Substitutions in an antibody Fv against damage-inducible protein DinI

The target is damage-inducible protein DinI: MRIEICIAKEKMTKMPTGAVDALKEELTRRISKRYDDVEVIVKSASNDGLTILRAVDKESAQEFVQETLQNVWETADDWFIH

The starting Fv, with heavy (HC) and light (LC) chains each numbered sequentially: VH: EVQLVESGGGLVQPGGSLRLSCAASGFILSDYAIHWVRQAPGKGLEWVGWINVSAEFTDYADSVKGRFTISADTSKNTAYLQMNSLRAEDTAVYYCARIDVFSGYWGQGTLVTVSS VL: DIQMTQSPSSLSASVGDRVTITCRASQDIRKYLAWYQQKPGKAPKLLIYSATSLDSGVPSRFSGSGSGTDFTLTISSLQPEDFATYYCQQVATPRLTFGQGTKVEIK

The two are predicted to dock like this:
């Protein structure tokens, strides 16, 4: 399963240095608890976006990944800083 | 084991160009934020710009924007700082560094002197 | 950009002295602050990350405190090898900024 996350360029300039790499690692860790062969790609774009590729149950995977991403985003101070 | 080694510094005339290299070992360069930071003789540290290859992102300090370009060659695990339209105030030791919230790995620096 | 104001710009101290260096951010940076030591002709060396955490191998006489906008580096008992310039650095954004430095000289 491949998960592509786009972050608007303006938002990237306001994130702590290394946050993109930390986000990628934390999402990979959480999603791998439920799915095998997880690949997370985080990159800049003109707008925020989420794309899921090669999922067996795309509807369930999309719901789980969207909820996971929102939770990770809302709790960044808990896992990013320690 | 994480190492960064800068090279390509030297003497250049105002208006000239120079390309610095940052060779990384012990990690995959394209997966991390790589920063360029400079230090003029007897002065403090000044951020120049950064790249994250995997995130397809670069940004620059206002003082160098339009003149400097950061790039990378992933097959050589190396980042580059292309400096154009050099000015006397660009004279500095240039460091490349892998910096995040938990760590900072710096190279030894390479000296760039811009003088007539 | 986030301005970092460091104080003092220089100080003279004796071996064994307690040394305190302060750093103020122009906006709230939570704990996204690092302290570096730099000796002449050398690259900066990380001492403290996340405002209070010692980097591996850093002597326990170094400590950091603060959050938000006001931060302090303390050297509890200055040693001969501690004569250097110290910088604070914010990492709250990728557009990194540094304090102007504090030169610690032997009296």
């Amino acid at each position: 399963m491949r998960i592509e996350i786009c972050i608007a360029k303006e938002k990237m300039t306001k994130m702590p240095t290394g946050a993109v790499d930390a986000l990628k690692e934390e999402l990979t860790r959480r999603i791998s608890k439920r799915y095998d062969d997880v690949e997370v790609i985080v990159k800049s774009a003109s707008n925020d976006g989420l794309t899921i590729l090669r999922a067996v149950d795309k509807e369930s995977a999309q719901e789980f990944v969207q909820e996971t991403l929102q939770n990770v985003w809302e709790t960044a101070d808990d896992w990013f800083i320690h | 084991e994480v190492q960064l080694v800068e090279s390509g510094g030297g003497l250049v005339q105002p208006g000239g160009s120079l390309r610095l290299s940052c060779a990384a070992s012990g990690f995959i360069l394209s997966d991390y934020a790589i920063h360029w930071v400079r230090q003029a003789p007897g002065k403090g540290l000044e951020w120049v710009g950064w790249i994250n290859v995997s995130a397809e992102f670069t940004d620059y300090a206002d003082s160098v924007k339009g003149r400097f370009t950061i790039s990378a060659d992933t097959s050589k695990n190396t980042a580059y700082l292309q400096m154009n339209s050099l000015r006397a105030e660009d004279t500095a030791v240039y460091y490349c560094a892998r910096i995040d919230v938990f760590s900072g790995y710096w190279g030894q620096g390479t000296l760039v002197t811009v003088s007539s | 950009d986030i301005q970092m104001t460091q104080s003092p710009s220089s100080l003279s101290a004796s071996v064994g002295d307690r040394v305190t260096i302060t750093c103020r951010a122009s906006q709230d940076i939570r704990k996204y602050l690092a302290w570096y030591q730099q000796k002449p002709g050398k690259a900066p060396k990380l001492l403290i990350y996340s405002a209070t955490s010692l980097d591996s191998g850093v002597p326990s006489r170094f400590s950091g405190s603060g959050s938000g906008t006001d931060f302090t580096l303390t050297i509890s008992s200055l040693q001969p090898e501690d004569f250097a310039t110290y910088y604070c650095q914010q990492v709250a954004t990728p557009r990194l900024t540094f304090g102007q430095g504090t030169k610690v000289e032997i009296k």

Nothing here is measured in the lab; all structures and binding outcomes are computed predictions.

Round 1. Changing HC aspartate 100 to asparagine gives a worse predicted binder than the parent, which here is the starting design. Asp100, in CDR-H3, only grazes DinI Thr17 and Gly18, and the variant cannot be placed reliably on the target. The two side chains are similar in size, so the charge may matter, though these light contacts do not show why.

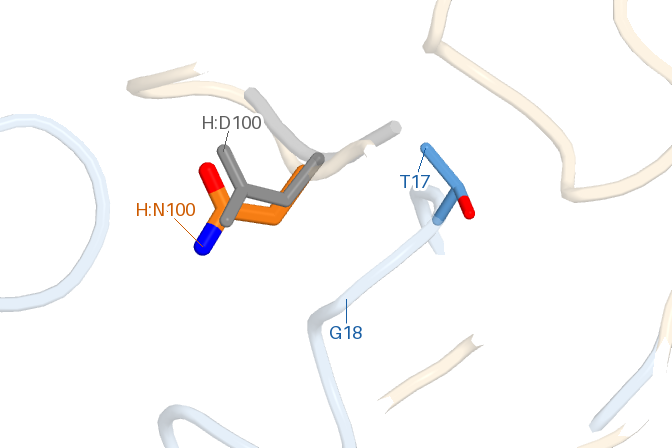
HC aspartate 100 to asparagine near DinI Thr17 and Gly18, with the old side chain gray, the new one orange and target residues blue. Here and below, any dashes link polar atoms that lie close in one sampled model; some don't hold up in repeat predictions, and the text doesn't count them.

Round 2. Judged against the parent, HC asparagine 52 to tyrosine confers diminished predicted binding. Asn52, in CDR-H2, hydrogen bonds to DinI Asp21, whereas the variant has no dependable binding geometry. A bulky ring probably cannot reproduce the bond made by a short amide.

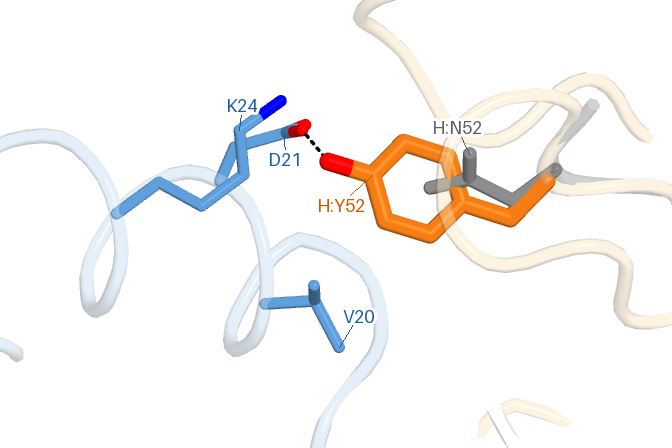
HC asparagine 52 to tyrosine, with DinI Val20, Asp21 and Lys24.

Round 3. With LC tyrosine 32 changed to lysine, modelled binding is impaired. This CDR-L1 ring rests against DinI Pro16, Phe80 and Ile81, and with lysine the complex becomes uncertain. A flexible, charged side chain is likely a poor cover for that hydrophobic patch.

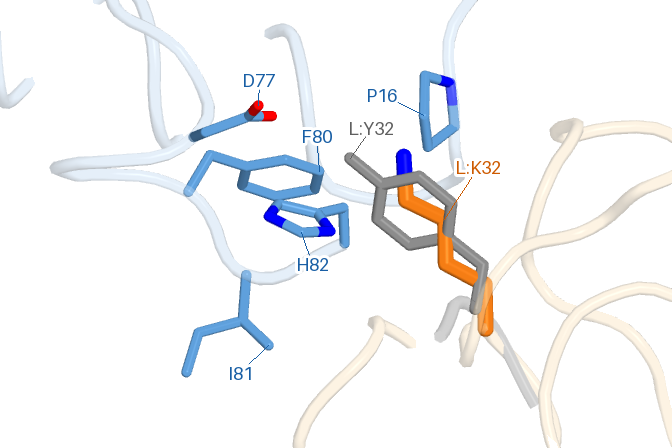
LC tyrosine 32 to lysine, with DinI Pro16, Asp77, Phe80, Ile81 and His82.

Round 4. HC tyrosine 32 to lysine brings a predicted affinity gain. The CDR-H1 tyrosine only brushes DinI Asp21, while lysine forms a salt bridge with DinI Glu25. This acidic stretch of helix plausibly suits lysine better, although removing the tyrosine may itself help. HC Lys32 is carried forward.

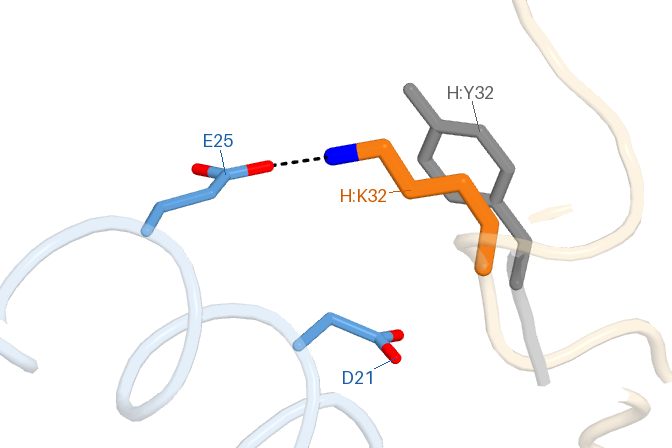
HC tyrosine 32 to lysine, beside DinI Asp21 and Glu25.

Round 5. The computed outcome of HC aspartate 100 to histidine is a large loss of binding. Aspartate's faint contact with DinI Thr17 and Gly18 gives way to a complex too uncertain to interpret. Both replacements tried here remove the negative charge, so the carboxylate may have an indirect role, perhaps in shaping CDR-H3.

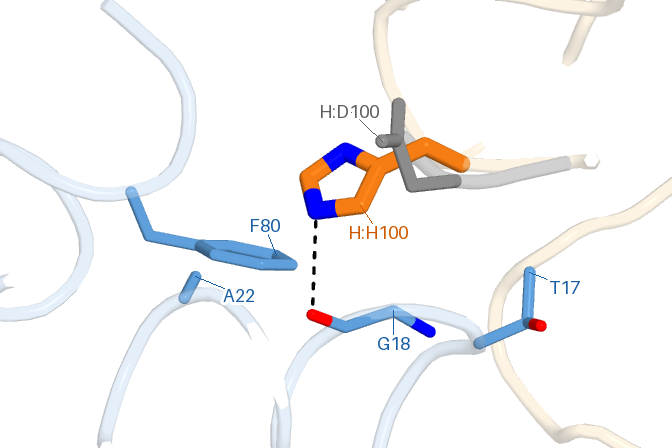
HC aspartate 100 to histidine, with DinI Thr17, Gly18, Ala22 and Phe80.

Round 6. On changing LC leucine 96 to tyrosine, predicted binding deteriorates sharply versus the parent. Leu96, in CDR-L3, sits against DinI Thr17, and no trustworthy placement emerges for the variant. The space around that threonine is probably too tight for a phenol ring.

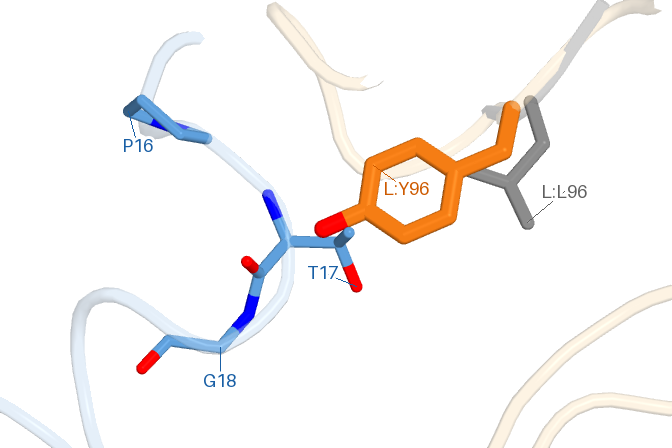
LC leucine 96 to tyrosine, overlaid on the parent's pose, with DinI Pro16, Thr17 and Gly18.

Round 7. The HC serine 54 to lysine variant is predicted to be a far worse binder than the parent. Ser54, in CDR-H2, lightly touches DinI Lys24, Val42 and Lys43; the variant's contacts cannot be assigned. Placing a long cation near two target lysines may cause both repulsion and crowding.

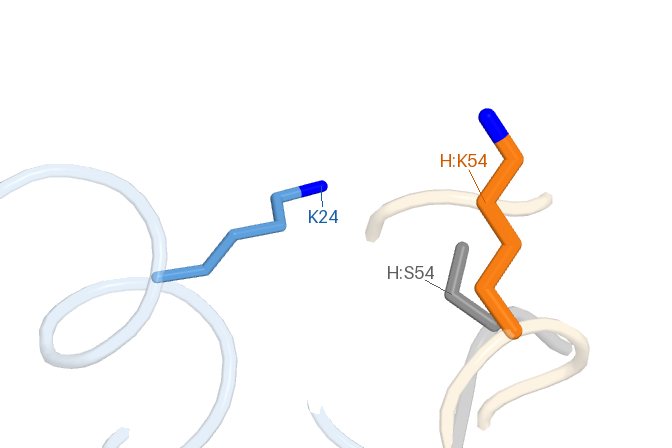
HC serine 54 to lysine, beside DinI Lys24.

Round 8. Against the parent, LC tyrosine 32 to phenylalanine confers essentially no change in predicted binding. Both rings lie against DinI Pro16, Phe80 and Ile81. Together with round 3, this suggests that the aromatic surface matters more than the hydroxyl. The parent keeps tyrosine.

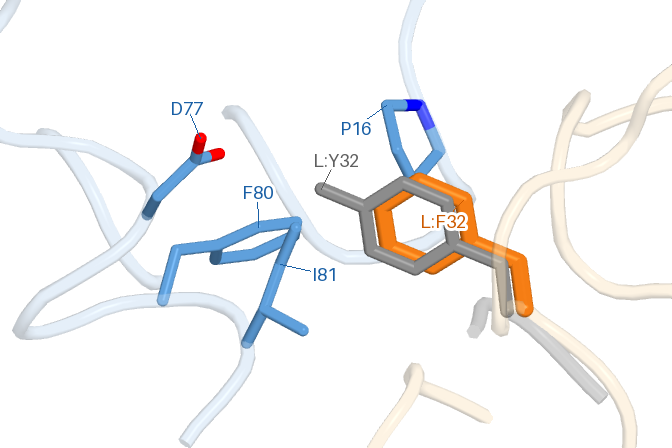
LC tyrosine 32 to phenylalanine, with DinI Pro16, Asp77, Phe80 and Ile81.

Round 9. For HC phenylalanine 102 to tyrosine, computed binding is about unchanged. In this parent the CDR-H3 phenylalanine only skims DinI Phe80, and tyrosine makes similarly slight contact with Phe80 and His82. The hydroxyl appears to find no useful partner, and the substitution is not kept.

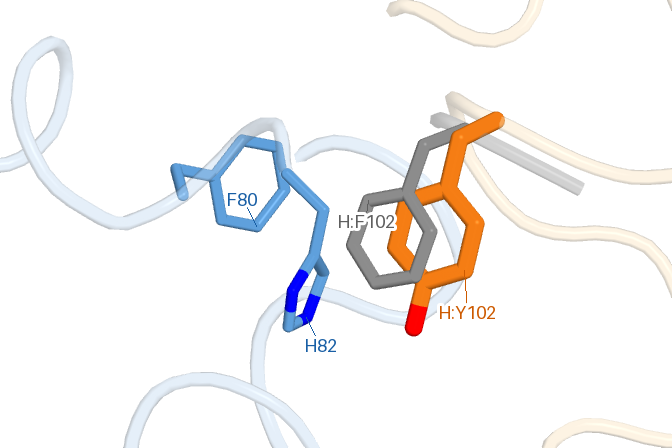
HC phenylalanine 102 to tyrosine, near DinI Phe80 and His82.

Round 10. HC alanine 55 to valine leaves predicted affinity roughly at parity. Valine preserves this CDR-H2 position's backbone hydrogen bonds to DinI Ser44 and adds packing against Met12, Val20, Lys43 and Ser44. Next door, HC Glu56 gains packing and a salt bridge with DinI Lys43. The contacts do not explain why these additions bring no benefit, and alanine stays.

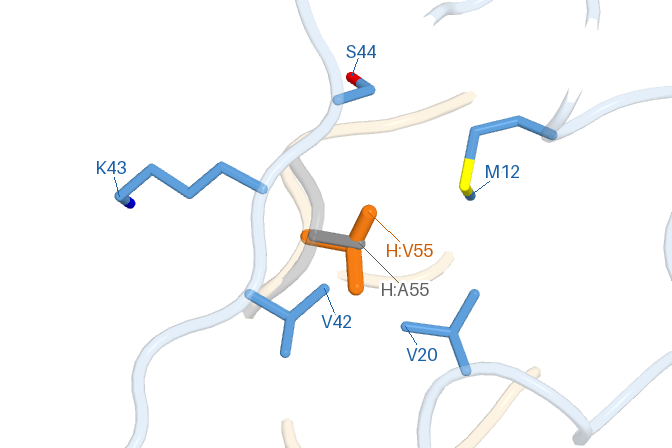
HC alanine 55 to valine, among DinI Met12, Val20, Val42, Lys43 and Ser44.

Round 11. The expected result of LC valine 91 to histidine is a large loss in target engagement. Val91, in CDR-L3, holds DinI Thr17 through both packing and a hydrogen bond between backbones. Histidine yields no convincing complex. As with LC position 96, a larger ring probably crowds the threonine.

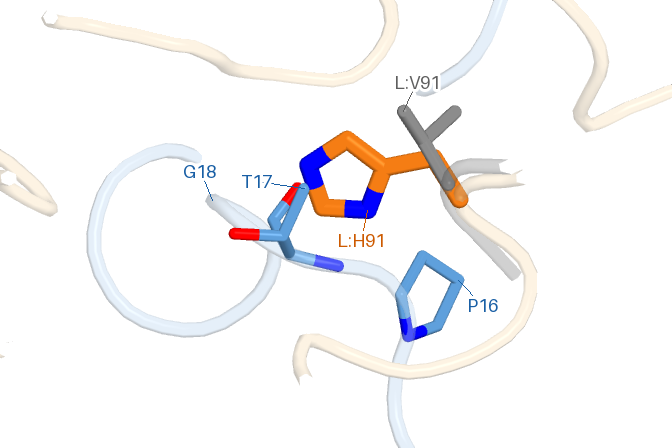
LC valine 91 to histidine, overlaid on the parent's pose, with DinI Pro16, Thr17 and Gly18.

Round 12. With HC lysine 32 to histidine, predicted binding holds about steady. The salt bridge to DinI Glu25 disappears, leaving only a glancing contact with Asp21. That bridge is therefore unlikely to be the whole explanation for round 4, and replacing tyrosine with a less bulky polar residue may count too. Lysine remains in the parent.

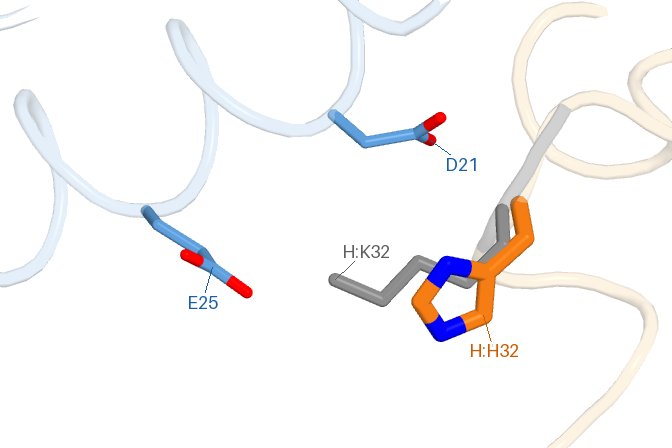
HC lysine 32 to histidine, beside DinI Asp21 and Glu25.

Round 13. HC aspartate 31 to serine makes a worse predicted binder than the parent. Asp31, in CDR-H1, forms a salt bridge with DinI Lys24, and the serine variant's position on the target is unresolved. Losing the charge pair is the likely cause, since a short neutral side chain cannot replace it.

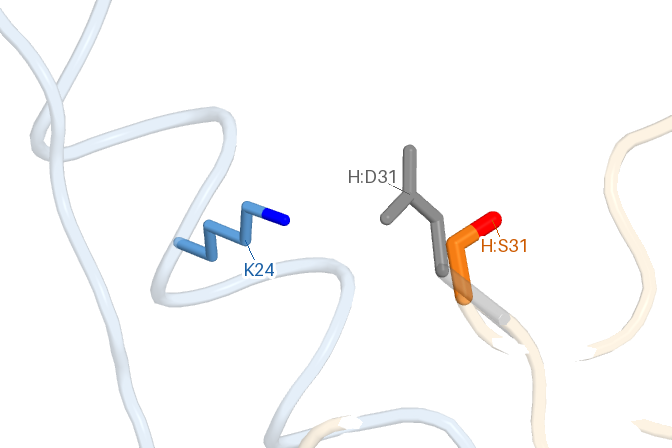
HC aspartate 31 to serine, beside DinI Lys24.

Round 14. Relative to the parent, HC aspartate 59 to glutamate confers improved predicted binding. The CDR-H2 aspartate has no consistent target contact, while glutamate, one methylene longer, reaches DinI Thr13. Elsewhere, HC Lys32 settles against DinI Asp21, and HC Glu56 gains packing and a salt bridge with DinI Lys43. The extra reach may help directly or through these shifts, though the same Glu56 contacts accompany no gain in round 10. HC Glu59 is carried forward.

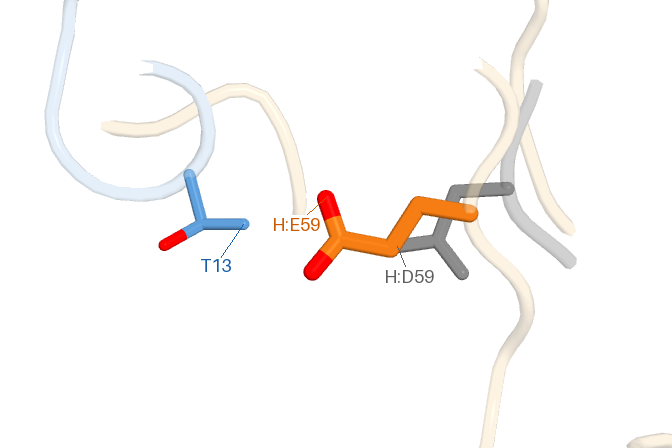
HC aspartate 59 to glutamate, beside DinI Thr13.

Round 15. With HC alanine 33 changed to aspartate, modelled binding is improved. The CDR-H1 alanine hardly reaches DinI Thr17 and Gly18, whereas aspartate hydrogen bonds to Thr17 and the Gly18 backbone. Giving this target loop an acceptor seems to outweigh the accompanying loss of the contacts between HC Glu56 and DinI Lys43. HC Asp33 joins the parent.

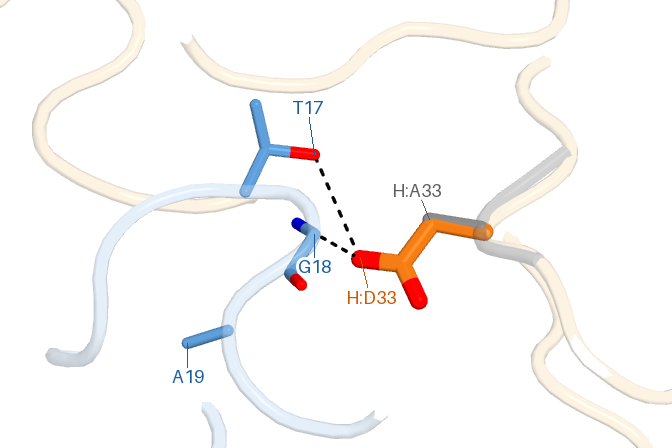
HC alanine 33 to aspartate, with DinI Thr17, Gly18 and Ala19.

Round 16. HC phenylalanine 102 to lysine yields a predicted affinity gain. In the current parent, the ring lies against DinI Phe80, Ile81 and His82. Lysine gives up Phe80, keeps the other two and hydrogen bonds to the backbone of His82, the last target residue. A long chain ending in an amine plausibly suits this terminus better than either ring tried. Contacts with DinI Thr17 also rearrange, which may contribute: HC Asp33, His35 and Ile99 lose their hydrogen bonds to it, His35 and Ile99 now pack against it, and HC Val101 bonds to it backbone to backbone. HC Lys102 is kept.

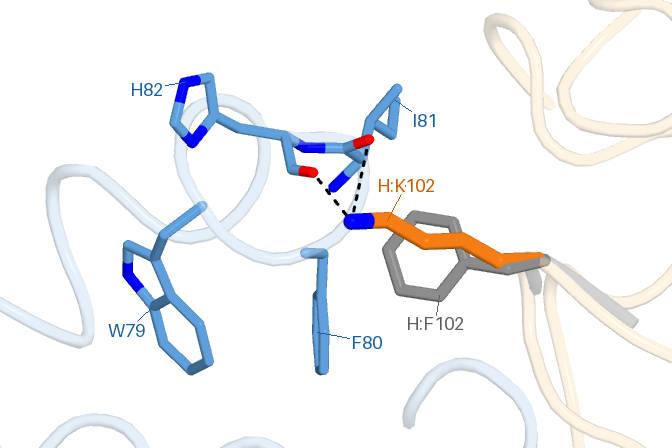
HC phenylalanine 102 to lysine, with DinI Trp79, Phe80, Ile81 and His82.

Round 17. The predicted outcome of LC threonine 93 to glutamate is a loss of affinity. This CDR-L3 position retains its backbone hydrogen bond to DinI Thr17, and glutamate adds packing and a salt bridge with DinI Lys14. The contacts do not account for the decline, a reminder that a new charge pair need not help. Threonine stays.

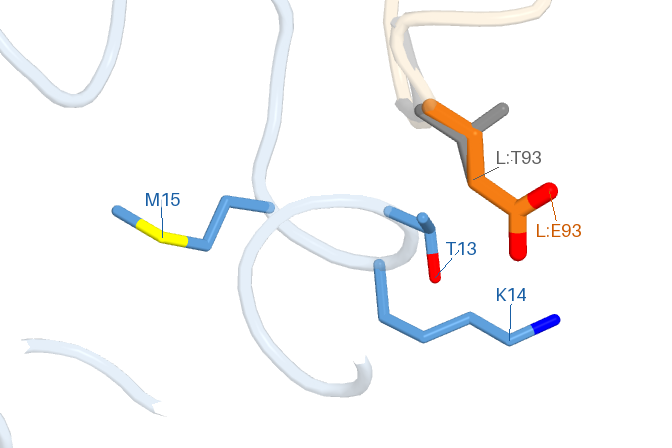
LC threonine 93 to glutamate, with DinI Thr13, Lys14 and Met15.

Round 18. On changing LC tyrosine 32 to arginine, computed binding deteriorates versus the parent. Tyrosine here covers DinI Pro16 and Ile81 and hydrogen bonds to Asp77. Arginine keeps Pro16 and forms a salt bridge with Asp77, but loses Ile81. In line with the lysine and phenylalanine results, aromatic packing seems worth more here than positive charge, and tyrosine is retained.

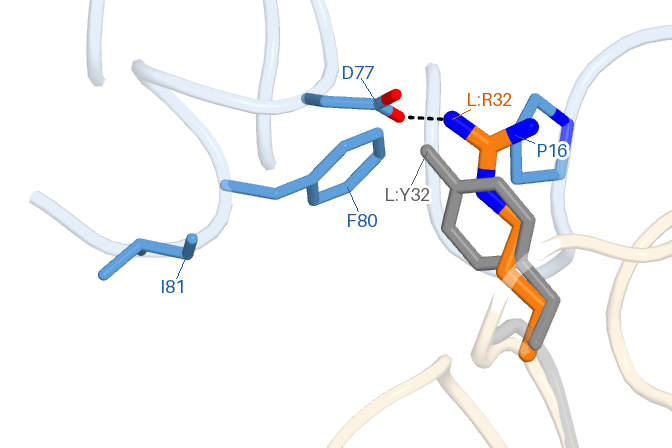
LC tyrosine 32 to arginine, with DinI Pro16, Asp77, Phe80 and Ile81.

The best design overall is the one from round 16: VH: EVQLVESGGGLVQPGGSLRLSCAASGFILSDKDIHWVRQAPGKGLEWVGWINVSAEFTEYADSVKGRFTISADTSKNTAYLQMNSLRAEDTAVYYCARIDVKSGYWGQGTLVTVSS VL: DIQMTQSPSSLSASVGDRVTITCRASQDIRKYLAWYQQKPGKAPKLLIYSATSLDSGVPSRFSGSGSGTDFTLTISSLQPEDFATYYCQQVATPRLTFGQGTKVEIK

It carries four HC substitutions: tyrosine 32 to lysine, alanine 33 to aspartate, aspartate 59 to glutamate and phenylalanine 102 to lysine. Its predicted binding is far better than that of the starting design, with moderate confidence in the modelled interface. In this model, HC Lys32 pairs with DinI Asp21 rather than Glu25.

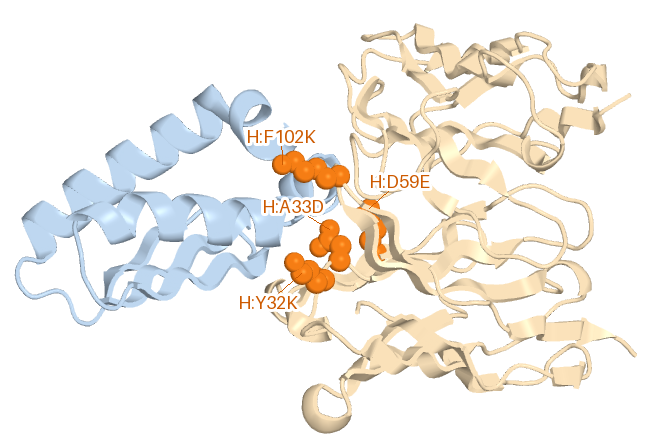
The whole final complex, with DinI pale blue, the Fv pale orange and side chains that differ from the start as orange spheres.

The predictions favor a close fit around the DinI loop at Thr17 and Gly18. HC His35 and Ile99 and LC Val91 and Leu96 enclose the threonine, while the backbones of HC Val101 and LC Val91 and Thr93 hydrogen bond to it. A short acceptor such as aspartate at HC 33 engages the Gly18 backbone.

Along the adjoining DinI helix, they favor an acid at HC 31 for Lys24, and lysine or histidine at HC 32 near Asp21 and Glu25. CDR-H2 holds DinI Ser44 through the backbones of HC Ala55 and Glu56, lays Phe57 across DinI Lys9, Met12 and Thr13, and does better with the longer acid at HC 59. Near the target's C-terminus, the preferences are lysine at HC 102 and an aromatic ring at LC 32, with LC Arg30 pairing with DinI Asp77.

The predictions argue against bulky rings at HC 52, LC 91 and LC 96, positive charge at HC 54 or LC 32, glutamate at LC 93, and giving up the aspartates at HC 31 and HC 100.